Side-chain changes in a nanobody modelled against a Planctomycetota gamma-glutamylcyclotransferase

The starting design is a nanobody (VHH) that sits against helices and adjoining loops of its target, a gamma-glutamylcyclotransferase from Planctomycetota, or possibly one domain of it. All structures are computed, and each effect described rests on a predicted score for the interface rather than on a measurement.

Target sequence: MKPLLAVYGLLRRGERLSGILRESRLLETTTLPGFDLYDLGDYPAAVPGTGGITVEVYELPGDSLLALLDEAEGVHEVPPLYRRERVGEWHLYLYARPLVGSPRIPSGDWLA

Starting nanobody sequence: EVQLVESGGGLVQAGGSLRLSCVASGIMTDDDLMAWYRQPPGNERDWVATILRSATAEADSVKGRFTVSRDNAKNTLYLQMNSLEPEDTATYYCWDNDNDIWGQGTLVTVSS

A model of the two together, with the target as the first chain:
Amino acid sequence: MKPLLAVYGLLRRGERLSGILRESRLLETTTLPGFDLYDLGDYPAAVPGTGGITVEVYELPGDSLLALLDEAEGVHEVPPLYRRERVGEWHLYLYARPLVGSPRIPSGDWLA
Amino acid sequence: EVQLVESGGGLVQAGGSLRLSCVASGIMTDDDLMAWYRQPPGNERDWVATILRSATAEADSVKGRFTVSRDNAKNTLYLQMNSLEPEDTATYYCWDNDNDIWGQGTLVTVSS
Repeated sequence: MKPLLAVYGLLRRGERLSGILRESRLLETTTLPGFDLYDLGDYPAAVPGTGGITVEVYELPGDSLLALLDEAEGVHEVPPLYRRERVGEWHLYLYARPLVGSPRIPSGDWLA
Repeated sequence: EVQLVESGGGLVQAGGSLRLSCVASGIMTDDDLMAWYRQPPGNERDWVATILRSATAEADSVKGRFTVSRDNAKNTLYLQMNSLEPEDTATYYCWDNDNDIWGQGTLVTVSS
């Protein structure tokens, strides 16, 4: 079964890291409830919350791409920049550092 | 303007090895997302392998046989191809995500 990834920031279509997903298939764009989105300037941070975030859901060609994605999202930094979690059948990168003074994005949509 | 030039292709017997090179005209860093693709005769271009910093991903068809690497001091991306099979016959291209550019390709022919 090919992995599914929901993305909300720099991996979205047209954003700086979207090239990692060049061989992945975009399945849908939708709102994922249960998360709030914050503006860190150069990229966004999603954390658990009461709102919703706009995500693009991709079918990845295989599990090997997850290693590249983890590298791009700083999963192995100390402390991690993001952590990869499961929400249902979707992988999702959640911000793993403190949100100090960062403004909330009320729309939940990084591109809006 | 960045340009990419592939080399190292040629005729090789099944079971043999080749190393492809892709020289970039611009400065290459660990933060550059780069990849190898291949186009078999009469077919669409297929993804082969991708590198970002120390992380790599490979298509299932080449995993364990092909290794992507780079030498930033030489502005060069490599593809080490071992245990070559006739099905590996293709024109091989390198791709640079940040500039969305391709090289001209280098032909690899694997004879049985």

Residues are numbered sequentially along each chain, not by an antibody scheme. The binder's CDR2 covers a helical stretch of the target: T50 meets target L68, L52 meets A72, A55 lies against L68 and E71, and A57 against L65 and L68. Binder R53 forms a salt bridge with target E71 and a hydrogen bond to its backbone, while the backbone of binder E58 bonds to target S64. Nearby, CDR1 residue L33 touches target I20, and CDR3 residue W95 touches G19. From the framework, Y37 and W47 rest on target E23, and W102 on R22. Each design is made from the baseline, the best design so far, and compared with it.

1. N97H with D100A, both in CDR3, is predicted to be harmful. Binder N97 only grazes target R16 and G19, and D100 has no stable contact, yet the variant cannot be placed on the target with confidence. Such sparse contacts do not explain the loss, and the starting design remains the baseline.

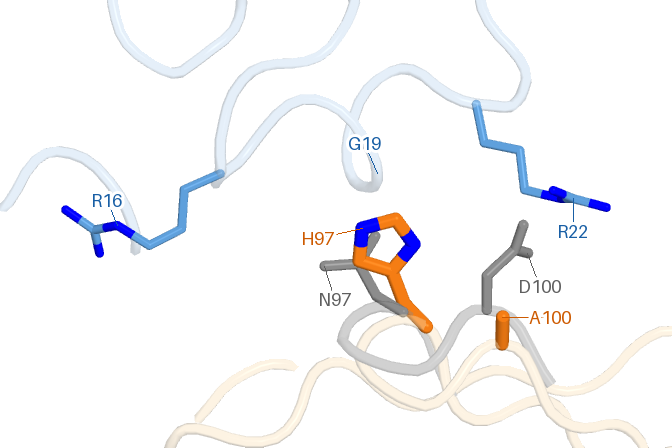
The N97H and D100A changes near target R16, G19 and R22, with old side chains in gray, new ones in orange and target residues in blue. In every panel, a dashed line is a polar contact in that particular model; some don't hold up in repeat predictions, and the text doesn't count them.

2. With L52Y in CDR2, predicted affinity increases. The leucine reaches only target A72, whereas the tyrosine spans L17, L68 and A72, and framework W47 gains a contact with target P61. Binder R53 gives up its salt bridge and hydrogen bond with E71, so the wider nonpolar coverage of the ring appears to outweigh those polar interactions. This design becomes the baseline.

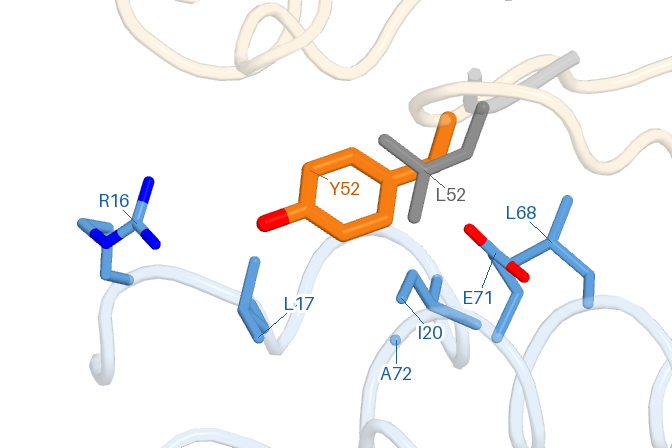
L52Y beside target L17, I20, L68, E71 and A72.

3. The design with L33V in CDR1 and A55T in CDR2 is inferior by the score. The shorter valine keeps target I20 but loses G19, which L33 touches in the baseline, while the threonine adds A67 to the alanine's contacts with L68 and E71. Binder N97 gains packing and a hydrogen bond at the backbone of target G19, but Y37 loses its hydrogen bond to R22. The added contacts apparently do not make up for the lost ones, and neither change is kept.

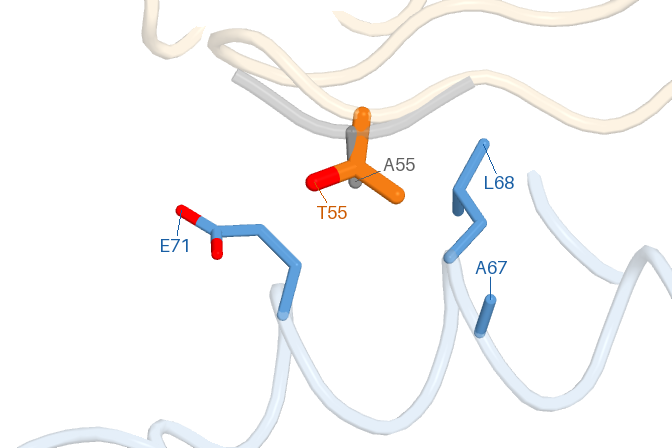
A55T next to target A67, L68 and E71.

4. Y52E and R53E together cause a large decrease in predicted affinity. No reliable binding arrangement emerges. In the baseline, Y52 covers target L17, L68 and A72, and R53 lies at the edge of E71 and A72. One carboxylate on a nonpolar patch and another beside a target glutamate are both plausible liabilities, though their effects cannot be separated. The baseline stands.

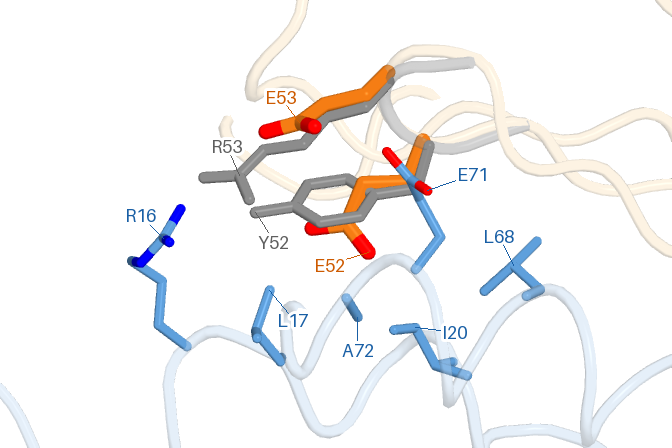
Y52E and R53E, laid onto the earlier design's pose, with target L17, L68, E71 and A72.

5. L33Y combined with R53D is predicted to be strongly harmful. The complex again has no dependable structure. Tyrosine may be too bulky where L33 fits against target G19 and I20, and aspartate may be repelled by target E71. Either could account for the result, and both are dropped.

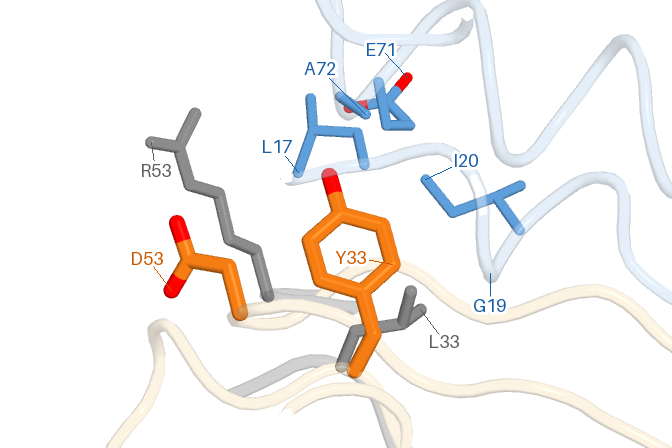
L33Y and R53D near target G19, I20, E71 and A72.

6. The Y52H and S54G design, with both changes in CDR2, is far inferior by the score. Histidine still meets target L68 and A72 but falls short of L17. Glycine lacks the hydroxyl with which S54 can hydrogen-bond to target E71, and it only brushes that residue. Losing both interactions, perhaps with added loop flexibility, is a likely cause, and the baseline is retained.

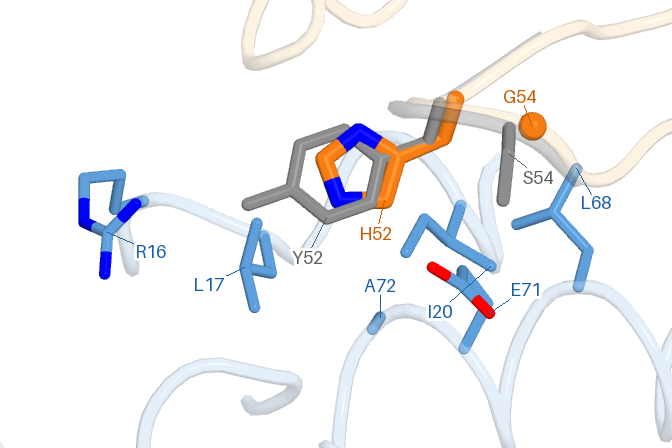
Y52H and S54G with target L17, L68, E71 and A72.

7. When D32N in CDR1 accompanies Y52W, predicted affinity decreases. Position 32 makes no lasting contact as either residue. The tryptophan lies against target E71 and A72 and leaves L17 and L68, both of which the tyrosine covers. This suggests that the shape of the ring matters more than its size, although D32N may contribute. Neither change is carried forward.

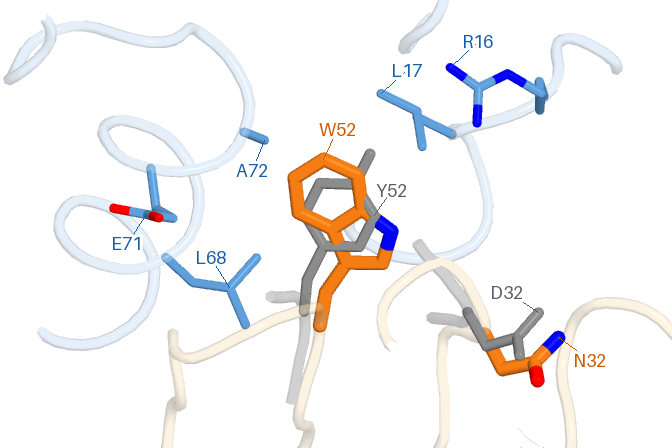
The Y52W and D32N design, showing target L17, L68, E71 and A72.

8. N97R alone is predicted to be very harmful. The asparagine sits lightly against target R16 and G19, and with arginine there the binder has no convincing placement. A long, positive side chain may crowd this loop or be repelled by R16. The histidine in design 1 is also larger than asparagine, which fits a shortage of room. N97 stays.

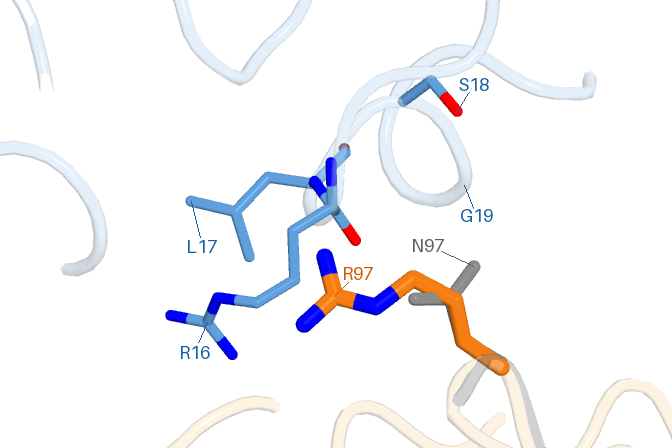
N97R, laid onto the earlier design's pose, beside target R16, L17, S18 and G19.

9. With L33Y alone, predicted affinity decreases sharply. The leucine's contacts with target G19 and I20 give way to an uncertain complex, probably because a rigid ring fits poorly so close to the target helix. This change is enough to produce a loss like that of design 5, which therefore says little about R53D. The baseline keeps L33.

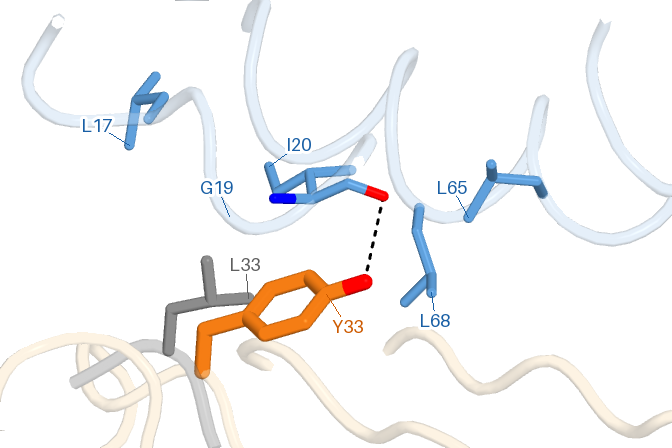
L33Y among target L17, G19, I20, L65 and L68.

10. The CDR2 pair T50L and E58I is predicted to be harmless, scoring about level with the baseline. Leucine trades the threonine's packing on target L68 for glancing contacts with I20, L65 and L68. Isoleucine keeps the bond to target S64, as expected for an interaction made by the binder's backbone. With no clear gain, the baseline is unchanged.

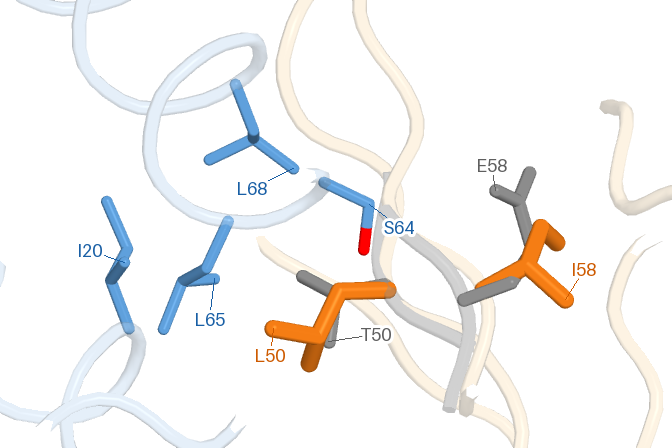
T50L and E58I with target I20, S64, L65 and L68.

11. A55F, paired with D98Y in CDR3, is far inferior by the score. The binder's position on the target becomes uncertain. A55 fits against target L68 and E71, while D98 has no persistent partner. Crowding of the helix by the phenyl ring is the more direct explanation, but an effect of D98Y on its own loop cannot be excluded. Both changes are discarded.

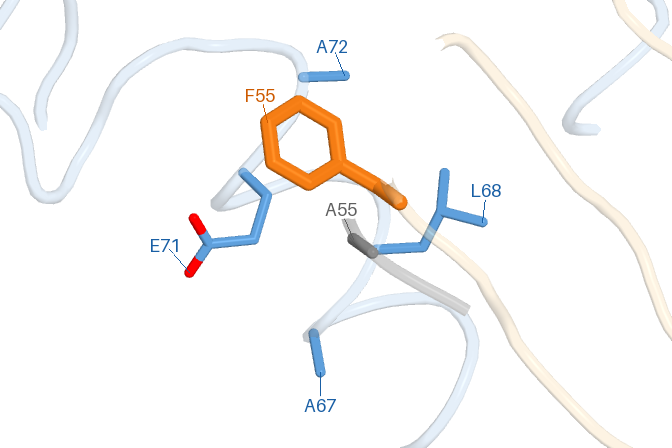
A55F against target A67, L68, E71 and A72.

12. S54R with T56V, both in CDR2, is predicted to be helpful. The serine's hydrogen bond to target E71 is replaced by a salt bridge, and the arginine also lies along that glutamate. Valine, like the threonine before it, makes only faint contact with target S64 and L68. The new charge pair is the likelier source of the gain, though it is not tested alone. Both changes enter the baseline.

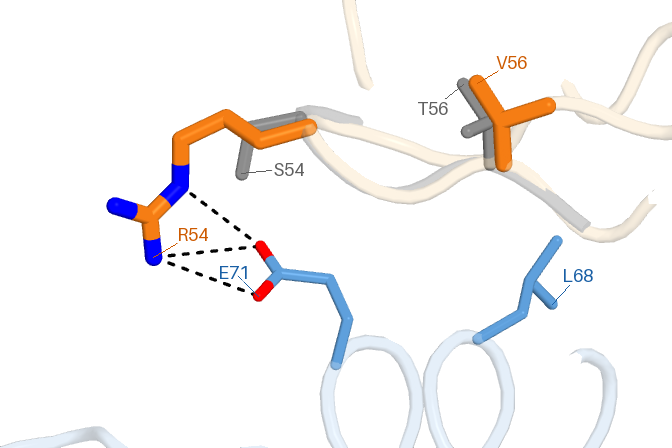
S54R and T56V near target L68 and E71.

13. Predicted affinity decreases steeply with L33W and E58T. Tryptophan keeps target I20 but loses G19 and extends to L68 and A72, where binder Y52 already sits, and Y52 picks up a contact with E71. Threonine preserves the backbone bond to target S64. Competition between the two rings could explain the loss, in keeping with the poor showing of tyrosine at 33, but E58T may share in it. The baseline is kept.

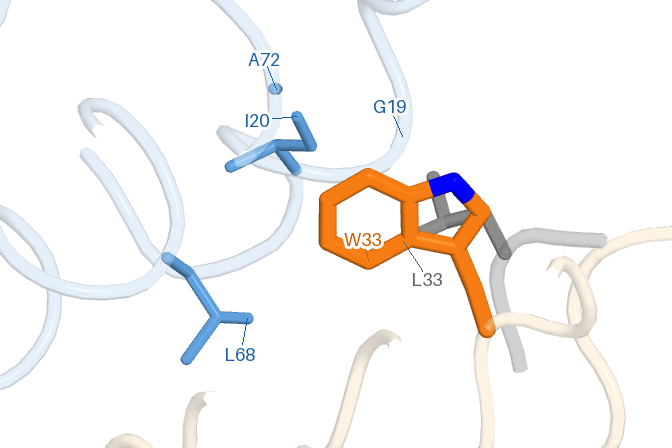
L33W with target G19, I20, L68 and A72.

14. The design carrying R53K and E58F is superior by the score. Lysine rests against target E71 as the arginine does in the baseline, and it preserves the positive charge. Phenylalanine keeps the backbone bond to target S64. The contacts are essentially unchanged, so they neither explain the gain nor assign it to one change. This design is the new baseline.

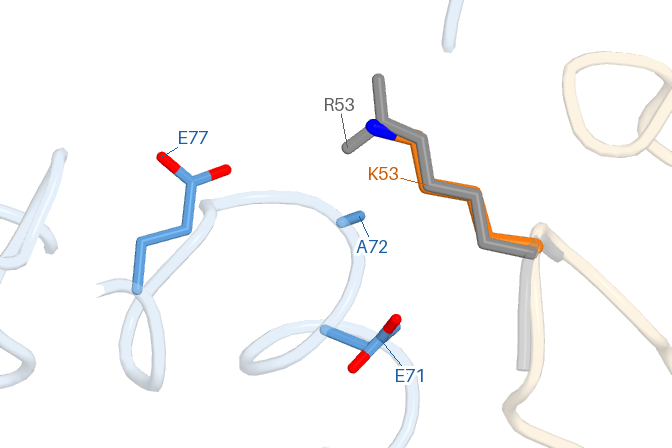
R53K near target E71, A72 and E77.

15. Y52I together with F58M is predicted to be severely harmful. Isoleucine holds target L68 and A72 but misses L17, and with methionine at 58 the backbone bond to target S64 fades to a marginal contact. Leucine, histidine and tryptophan at 52 also miss L17, which suggests that reaching it is part of the tyrosine's advantage. The loss at S64 may matter too, and neither change is adopted.

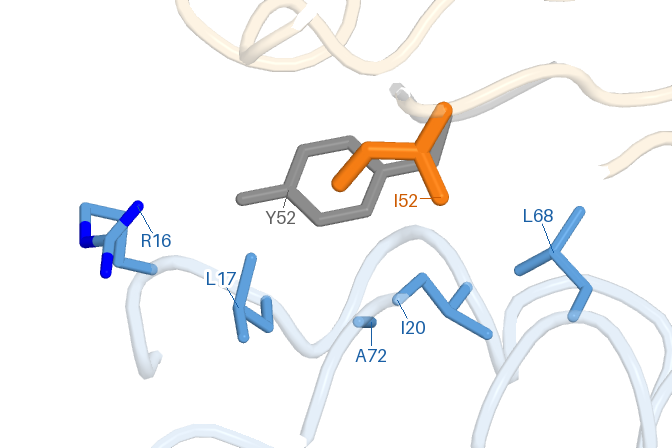
Y52I beside target L17, I20, L68 and A72.

16. N99E in CDR3 is predicted to be harmless, with about the same score as the baseline. Neither asparagine nor glutamate makes a sustained contact with the target, so the added charge probably faces solvent. The change is not carried forward.

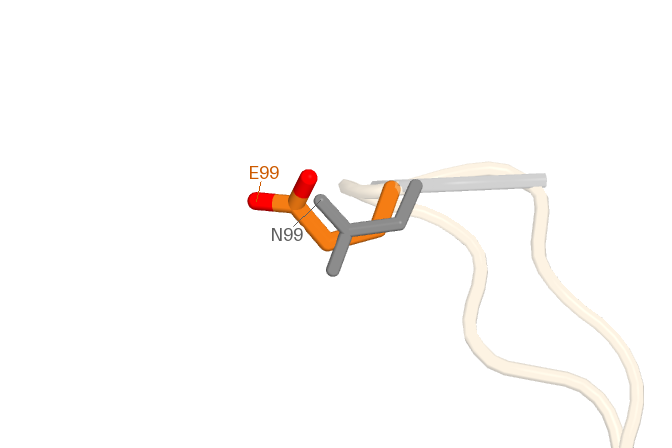
N99E, with no target residue close enough to be drawn.

The best design overall is design 14, which carries L52Y, R53K, S54R, T56V and E58F, all in CDR2. It is far superior to the start by the score, and its interface is predicted with confidence.

Final nanobody sequence: EVQLVESGGGLVQAGGSLRLSCVASGIMTDDDLMAWYRQPPGNERDWVATIYKRAVAFADSVKGRFTVSRDNAKNTLYLQMNSLEPEDTATYYCWDNDNDIWGQGTLVTVSS

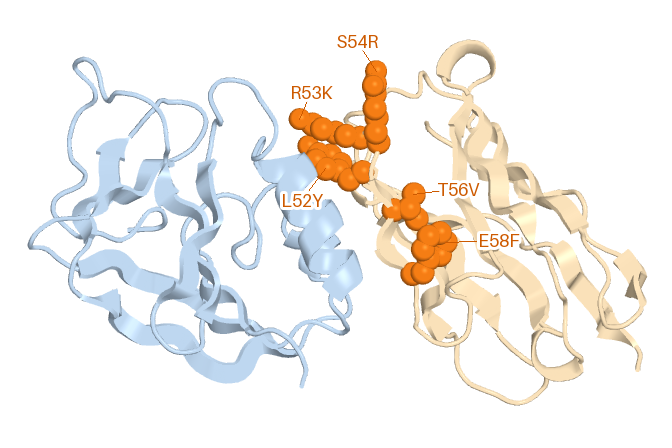
The whole final complex, with the target in pale blue, the binder in pale orange and the side chains that differ from the start as orange spheres.

The predictions favor a binder that covers the target's nonpolar patch at L17, L68 and A72 with a tyrosine at position 52, the only change shown to help on its own. Around it they favor modest side chains: leucine at 33 against target G19 and I20, threonine at 50 against L68, and alanines at 55 and 57 along the helix from S64 to E71. Near target E71, the best design has positive residues at 53 and 54, although the R54 salt bridge of design 12 is not among its steady contacts. Position 58 bonds to target S64 through its backbone and can do so with several side chains, phenylalanine among them.

On the other side of the site, the preferred design keeps Y37 hydrogen-bonded to target R22 and E23, W47 on E23 and P61, and W95 and W102 on R22. It also keeps the compact N97, which in the final complex bonds to the backbone of target R16. The predictions argue most directly against tyrosine at 33 and arginine at 97. Less certainly, because these changes come in pairs, they disfavor replacing Y52, placing tryptophan at 33 or a large ring at 55, and bringing acidic side chains close to target E71.